# Side-chain edits in a minibinder against maize Ycf3

The target was Ycf3, a photosystem I assembly protein from Zea mays. Its site combined a largely hydrophobic N-terminal helix with neighboring helices bearing aromatic and acidic side chains.

Target sequence: MPRSRINGNFIDKTFSIVANILLQIIPTTSGEKRAFTYYRDGMLAQSEGNYAEALQNYYEAMRLEIDPYDRSYILYNIGLIHTSNGEHTKALEYYFRALERNPFLPQAFNNMAVICHYRGEQAILQGDSEIAEAWFDQAAEYWKQAIALTPGNYIEAQNWLKITKRFEFE

Starting binder sequence: NILNKDETIEVLKIIVKIVVDIYLSFFESEKLKEEVRKLAKDSEKEMIEDIRNGQYIIMLYKFRKLLDSILKIYKSE

Folding the sequences together gives this model.
Amino acid sequence: MPRSRINGNFIDKTFSIVANILLQIIPTTSGEKRAFTYYRDGMLAQSEGNYAEALQNYYEAMRLEIDPYDRSYILYNIGLIHTSNGEHTKALEYYFRALERNPFLPQAFNNMAVICHYRGEQAILQGDSEIAEAWFDQAAEYWKQAIALTPGNYIEAQNWLKITKRFEFE
Amino acid sequence: NILNKDETIEVLKIIVKIVVDIYLSFFESEKLKEEVRKLAKDSEKEMIEDIRNGQYIIMLYKFRKLLDSILKIYKSE
Repeated sequence: MPRSRINGNFIDKTFSIVANILLQIIPTTSGEKRAFTYYRDGMLAQSEGNYAEALQNYYEAMRLEIDPYDRSYILYNIGLIHTSNGEHTKALEYYFRALERNPFLPQAFNNMAVICHYRGEQAILQGDSEIAEAWFDQAAEYWKQAIALTPGNYIEAQNWLKITKRFEFE
Repeated sequence: NILNKDETIEVLKIIVKIVVDIYLSFFESEKLKEEVRKLAKDSEKEMIEDIRNGQYIIMLYKFRKLLDSILKIYKSE
């Protein structure tokens, strides 16, 4: 057994084994099973950088999946692809849609905050300090939400909030 | 092959224990090991409730989330 190597491939293998075991014993419809298979295949394609294939699989998973809560995980992953492609407006839209279905996704809040922070920095470079301040305030609100859901995580965000005097849990 | 909810919960508990024990073997920090144990206990409680509510696919999504969270903690070591 590998002793110092947990990585994304090890996680993928673990999940594949676990999902195969559990899918044999739980009462799911063939539609639910197909939807989950598309989700899994989308995650695999995404991990390989095949974003077009990943999106195609995620759209099929969403078409077959009727539970809004399940869709939140799919929507979040679509947001990740758009972030990776530099398509920040679309990424924010998908993260927001994921949070509408499941408000307990701290990683979605964190990624929205990172995008807002980046836009604030770009506004500084353009000399638009008022716009930059608005983006930084928005980033702070999203980071506070992520921290509230998962206290003790997002240490860099907590430090940034403190340094910029935006950490107002006081 | 289809199990009732109580039997499915027992299988889930076994899988979580085995997986967590395997993953903990890669950690050196006892503090991070305890963080993983707490995370796994909380995630297991949520997944058990999902099973009780018939939300089996949501339970599978949360299992993946648990694994991703363990990896994140491991990388902080």

The 77-residue binder met this site mainly through helices 1 and 3. All structures and binding effects described here were computed, not measured. Each step applied edits to the parent, the best design up to that point, and the edits were carried forward only where stated.

## 1. Y61F + L71Q

Y61F + L71Q came out level with the parent in the prediction. Binder F61 kept the tyrosine's contacts with target F36, Y39, D70 and Y73, suggesting that the hydroxyl was dispensable. Binder Q71 stayed against target I6, N7 and I11, adding a hydrogen bond to the I6 backbone.

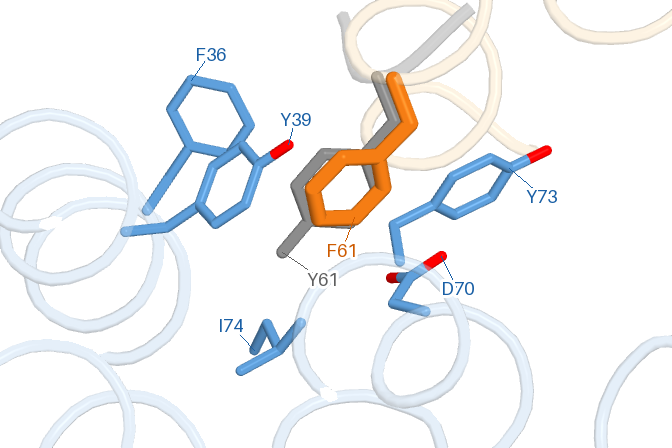
Y61F is shown with the old side chain in gray, the new one in orange, and target F36, Y39, D70 and Y73 in blue. Throughout, dashed lines are the polar contacts of just the one model drawn; the text counts only contacts that most of the models share.

## 2. I15V + I57Y + L67E

Predicted binding was essentially unchanged by I15V + I57Y + L67E. Binder Y57 formed hydrogen bonds to the backbone of target E32 and K33. However, the shorter binder V15 no longer reached target L22, and binder E67 placed a charge against nonpolar target I11 and F15. Gains and losses may have canceled.

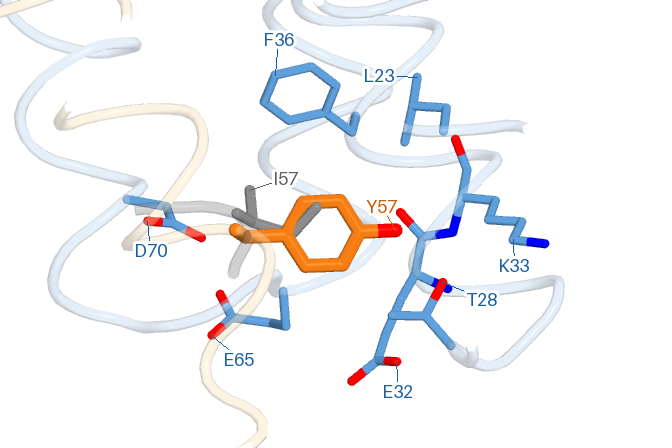
I57Y is shown among target L23, T28, E32, K33 and F36.

## 3. F26W + Y61R

F26W + Y61R was expected neither to help nor to hurt. The larger ring at binder position 26 left target F10 for target P2, R3 and S4. Binder R61 lost target Y73 but formed a salt bridge with target D70, which may have compensated for the missing ring.

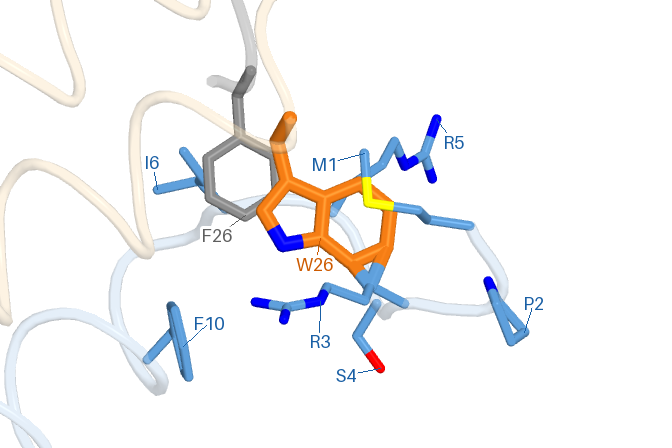
F26W is shown beside target P2, R3, S4, I6 and F10.

## 4. N1M + Y23L

With N1M + Y23L, the prediction stayed about the same. Binder position 1 remained peripheral. In helix 1, binder L23 lost the tyrosine's hydrogen bond to target T14 but still covered target I6, F10 and I11, so nonpolar contact appeared sufficient there.

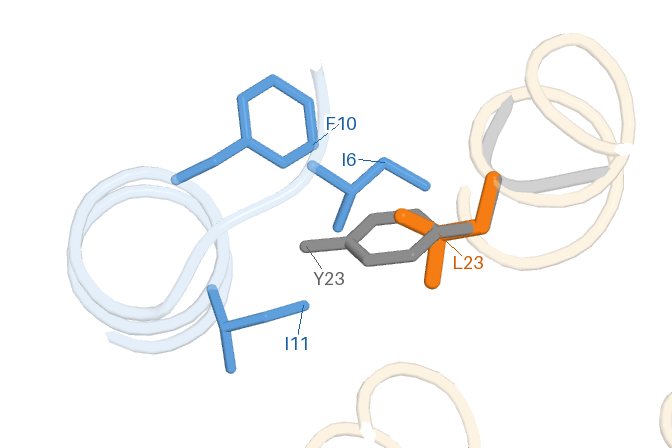
Y23L is shown near target I6, F10 and I11, with the old binder overlaid on the new pose.

## 5. L60I + Y61F + R64K

L60I + Y61F + R64K made no clear difference to predicted stability. Binder I60 added target F15 and A19, while binder F61 shifted from target D70 and Y73 toward F15, R40 and M43. Binder K64 lacked the arginine's salt bridge to target D12, a loss the new packing may have offset.

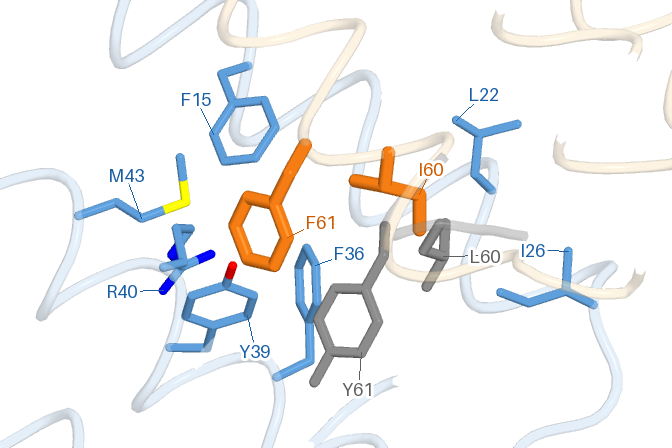
L60I and Y61F are shown with target F15, L22, F36, Y39 and M43.

## 6. Y23F + Y61F

The design carrying Y23F + Y61F roughly matched the parent in the prediction. Both binder rings retained their packing partners, although position 23 could no longer hydrogen-bond to target T14. The rings seemed to matter more than their hydroxyls.

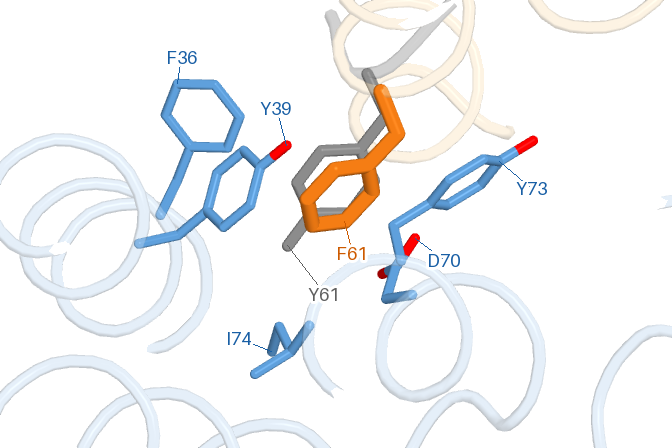
Y61F is shown against target F36, Y39, D70 and Y73.

## 7. Y61F + K65M + I73L

Y61F + K65M + I73L was predicted to stabilize the complex, and all three edits entered the parent. Binder K65 had only grazed target F104 and Q107, whereas M65 lay against target Y73, Y76 and Q107. Methionine's flexible, uncharged side chain generally suits aromatic surfaces.

Binder F61 kept the same partners, and binder L73 had no persistent target contact. K65M was therefore the likeliest contributor, although it was not tested alone.

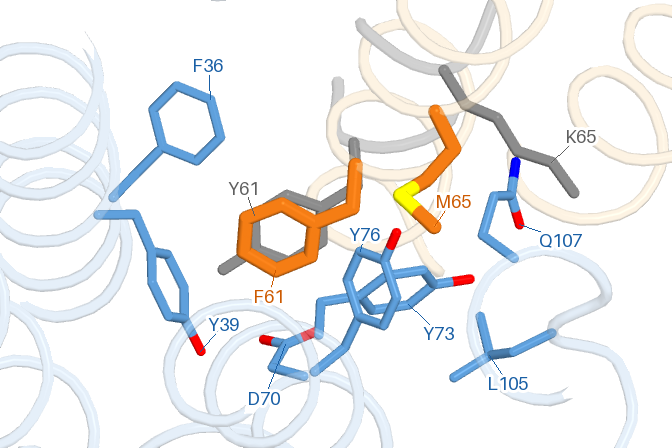
Y61F and K65M are shown with target F36, Y39, Y73, Y76 and Q107.

## 8. N1L + F61L + E77Q

N1L + F61L + E77Q came out behind in the prediction. Binder L61 retained target Y39 and Y73 but lost target F36 and D70, suggesting that leucine was too small to span the pocket. The other edits sat at the binder's ends, where contact was minimal.

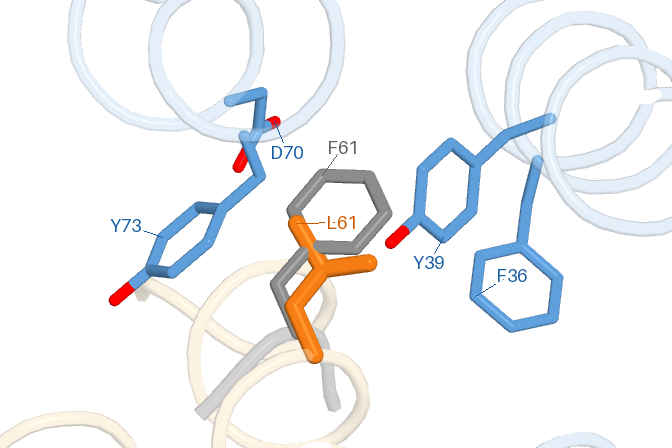
F61L is shown among target F36, Y39, D70 and Y73.

## 9. I57S + F63M

I57S + F63M was expected to hurt binding. Binder S57 exchanged the isoleucine's packing against target T28, F36 and D70 for a hydrogen bond to D70, while binder M63 stayed on target F15 and V18. Binder I2 also lost target I25, I26 and P27. Reduced nonpolar burial plausibly outweighed the new bond.

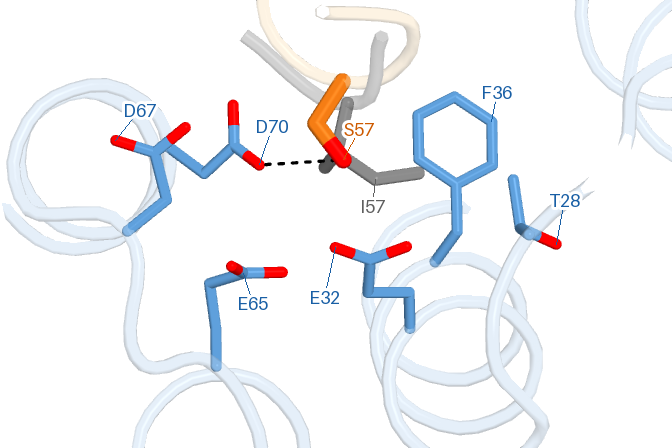
I57S is shown near target T28, E32, F36 and D70.

## 10. R64K + M65K

In the prediction, R64K + M65K probably came out behind. Binder K64 preserved the salt bridge to target D12, though it lost target I11. Binder K65 gave up the methionine's contacts with target Y73 and Y76, which seemed the more likely cost.

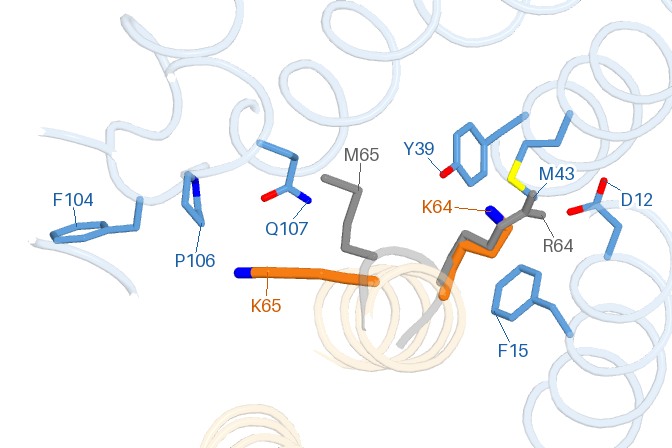
R64K and M65K are shown with target D12, F15, M43, F104 and Q107.

## 11. F61Y + M65K

F61Y + M65K was predicted, with some doubt, to destabilize the complex. Binder Y61 kept the same neighbors. Binder K65 touched target Y76 and hydrogen-bonded to target N77, but lost target Y73 and Q107. Because binder L73 remained, I73L alone seemed unlikely to explain the gain in step 7.

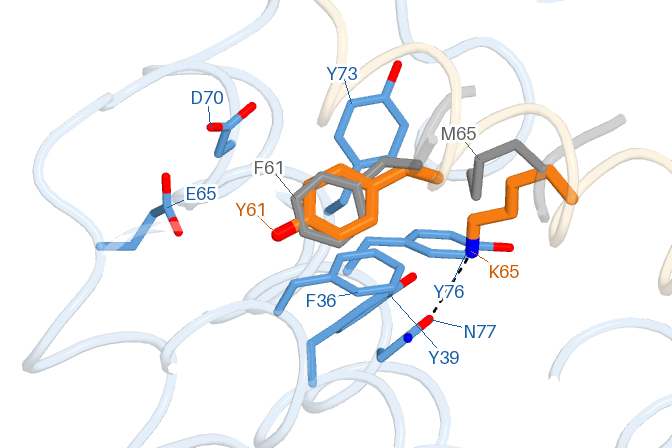
F61Y and M65K are shown beside target F36, Y39, Y73, Y76 and N77.

## 12. I57H + F61V + E77Q

The prediction placed I57H + F61V + E77Q behind the parent. Binder H57 hydrogen-bonded to target D70 but left target T28. Binder V61, like leucine earlier, fell short of target F36 and D70. An underfilled pocket would explain both results, although both steps also included the peripheral E77Q.

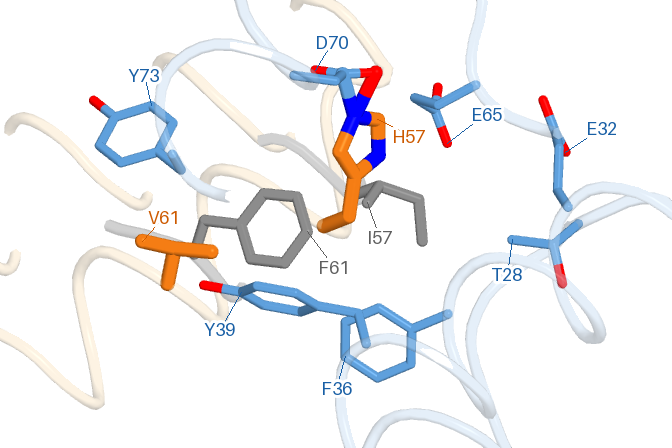
I57H and F61V are shown with target T28, F36, Y39, D70 and Y73.

## 13. K62L + R64V

K62L + R64V was predicted to destabilize the complex severely. The binder could not be placed reliably, so no new contacts explained the result. In the parent, binder K62 only brushed target Y73, whereas binder R64 paired with target D12 and lay along target I11, F15 and M43. Losing that long, charged side chain was a plausible but unproven cause.

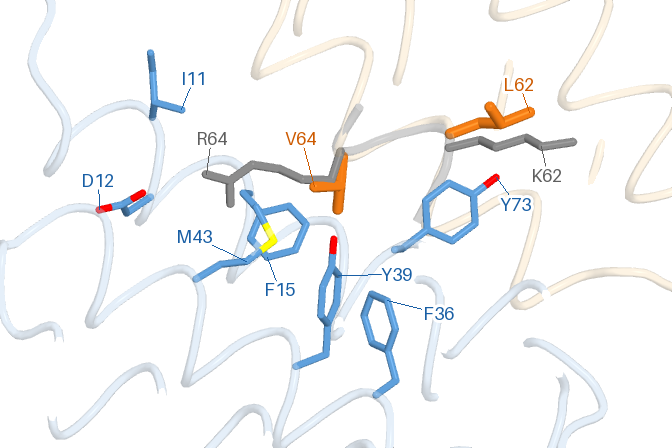
R64V and K62L are shown with target I11, D12, F15, M43 and Y73.

## 14. K31E + I58R

K31E + I58R came out far ahead in the prediction and became the parent. Binder I58 had offered only a nonpolar side chain to target Y69, D70 and Y73. Arginine stayed against target Y69 and formed salt bridges with target D67 and D70, matching the charge of this acidic patch.

Nearby, binder F61 gained target I74. Binder E31, in helix 2, scarcely reached target I155, so I58R probably contributed more, though the edits were not separated.

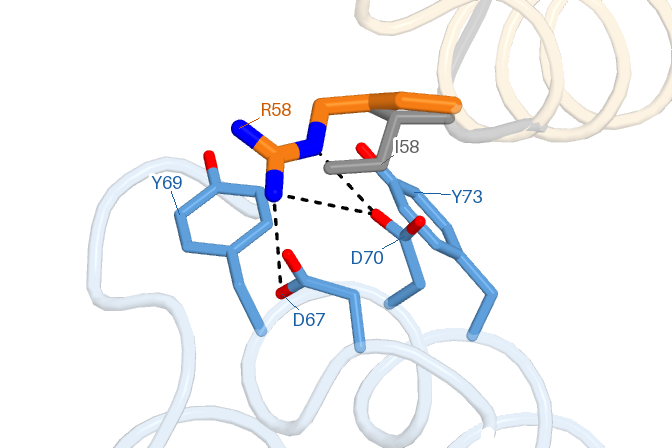
I58R is shown beside target D67, Y69, D70 and Y73.

## 15. E35N + L60I + R64K

No net change in binding was predicted for E35N + L60I + R64K. Binder N35 hydrogen-bonded to the backbone of target G152, and binder I60 added target F15. These gains may have been canceled as binder K64 lost the salt bridge to target D12 and binder I57 and F61 lost target F36.

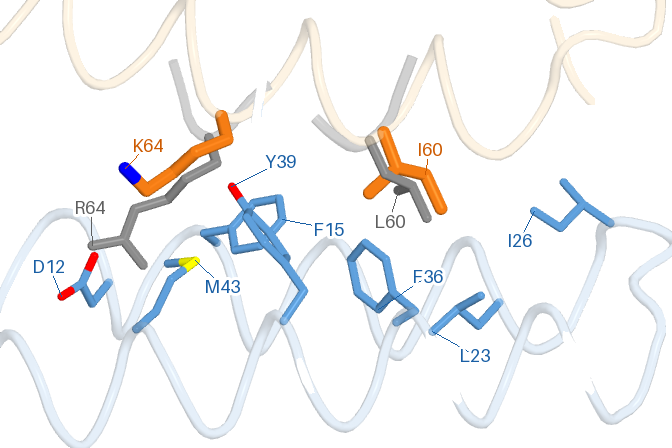
L60I and R64K are shown among target D12, F15, L23, F36 and M43.

## 16. E35N + L71Q

E35N + L71Q was expected to help slightly, and both edits were kept. Binder E35 had only skimmed the target loop around G152, whereas the shorter, neutral N35 again formed a hydrogen bond to that residue's backbone. Binder Q71 retained target I6 and I11 but lost N7, and binder F27 gained target I6. Each edit had also appeared in a neutral step, so neither could be credited alone.

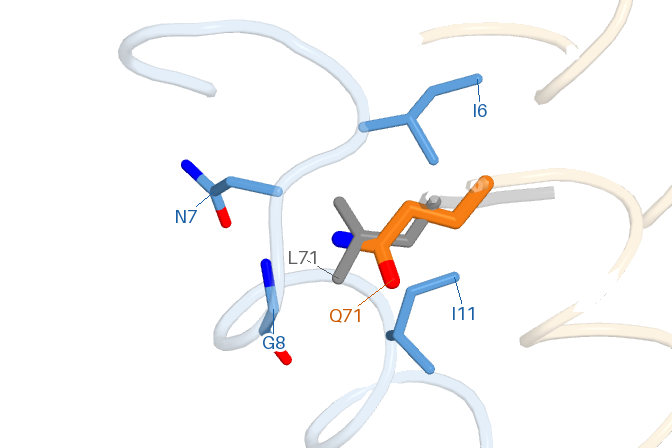
L71Q is shown near target I6, N7, G8 and I11.

## Final design and site preferences

The best design came from step 16 and carried K31E + E35N + I58R + Y61F + K65M + L71Q + I73L. It came out far ahead of the start in the prediction, with a confidently modelled interface.

Final binder sequence: NILNKDETIEVLKIIVKIVVDIYLSFFESEELKENVRKLAKDSEKEMIEDIRNGQYIRMLFKFRMLLDSIQKLYKSE

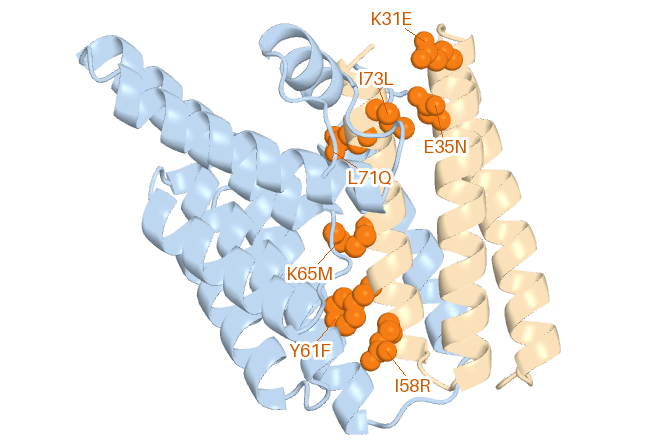
The final complex is shown with the target in pale blue, the binder in pale orange, and side chains that differ from the start as orange spheres.

The predictions favored a hydrophobic binder face along the target's N-terminal helix, supplied by binder I15, V19, Y23, M59, L60, F63 and L67. The clearest gains accompanied two features of binder helix 3: arginine at 58, facing target D67 and D70, and methionine at 65, against target Y73 and Y76. Asparagine at binder 35, beside target G152, accompanied a smaller gain.

Elsewhere on the binder, the predictions favored isoleucine or tyrosine at 57, a side chain at 61 large enough to reach target F36 (an aromatic ring or, in one combination, arginine), and a long, positive residue at 64. The hydroxyls at 23 and 61 appeared optional. Because edits were tested in groups, the choices to avoid remained inferences: serine or histidine at 57, leucine or valine at 61, lysine at 65 and, above all, valine at 64 together with leucine at 62.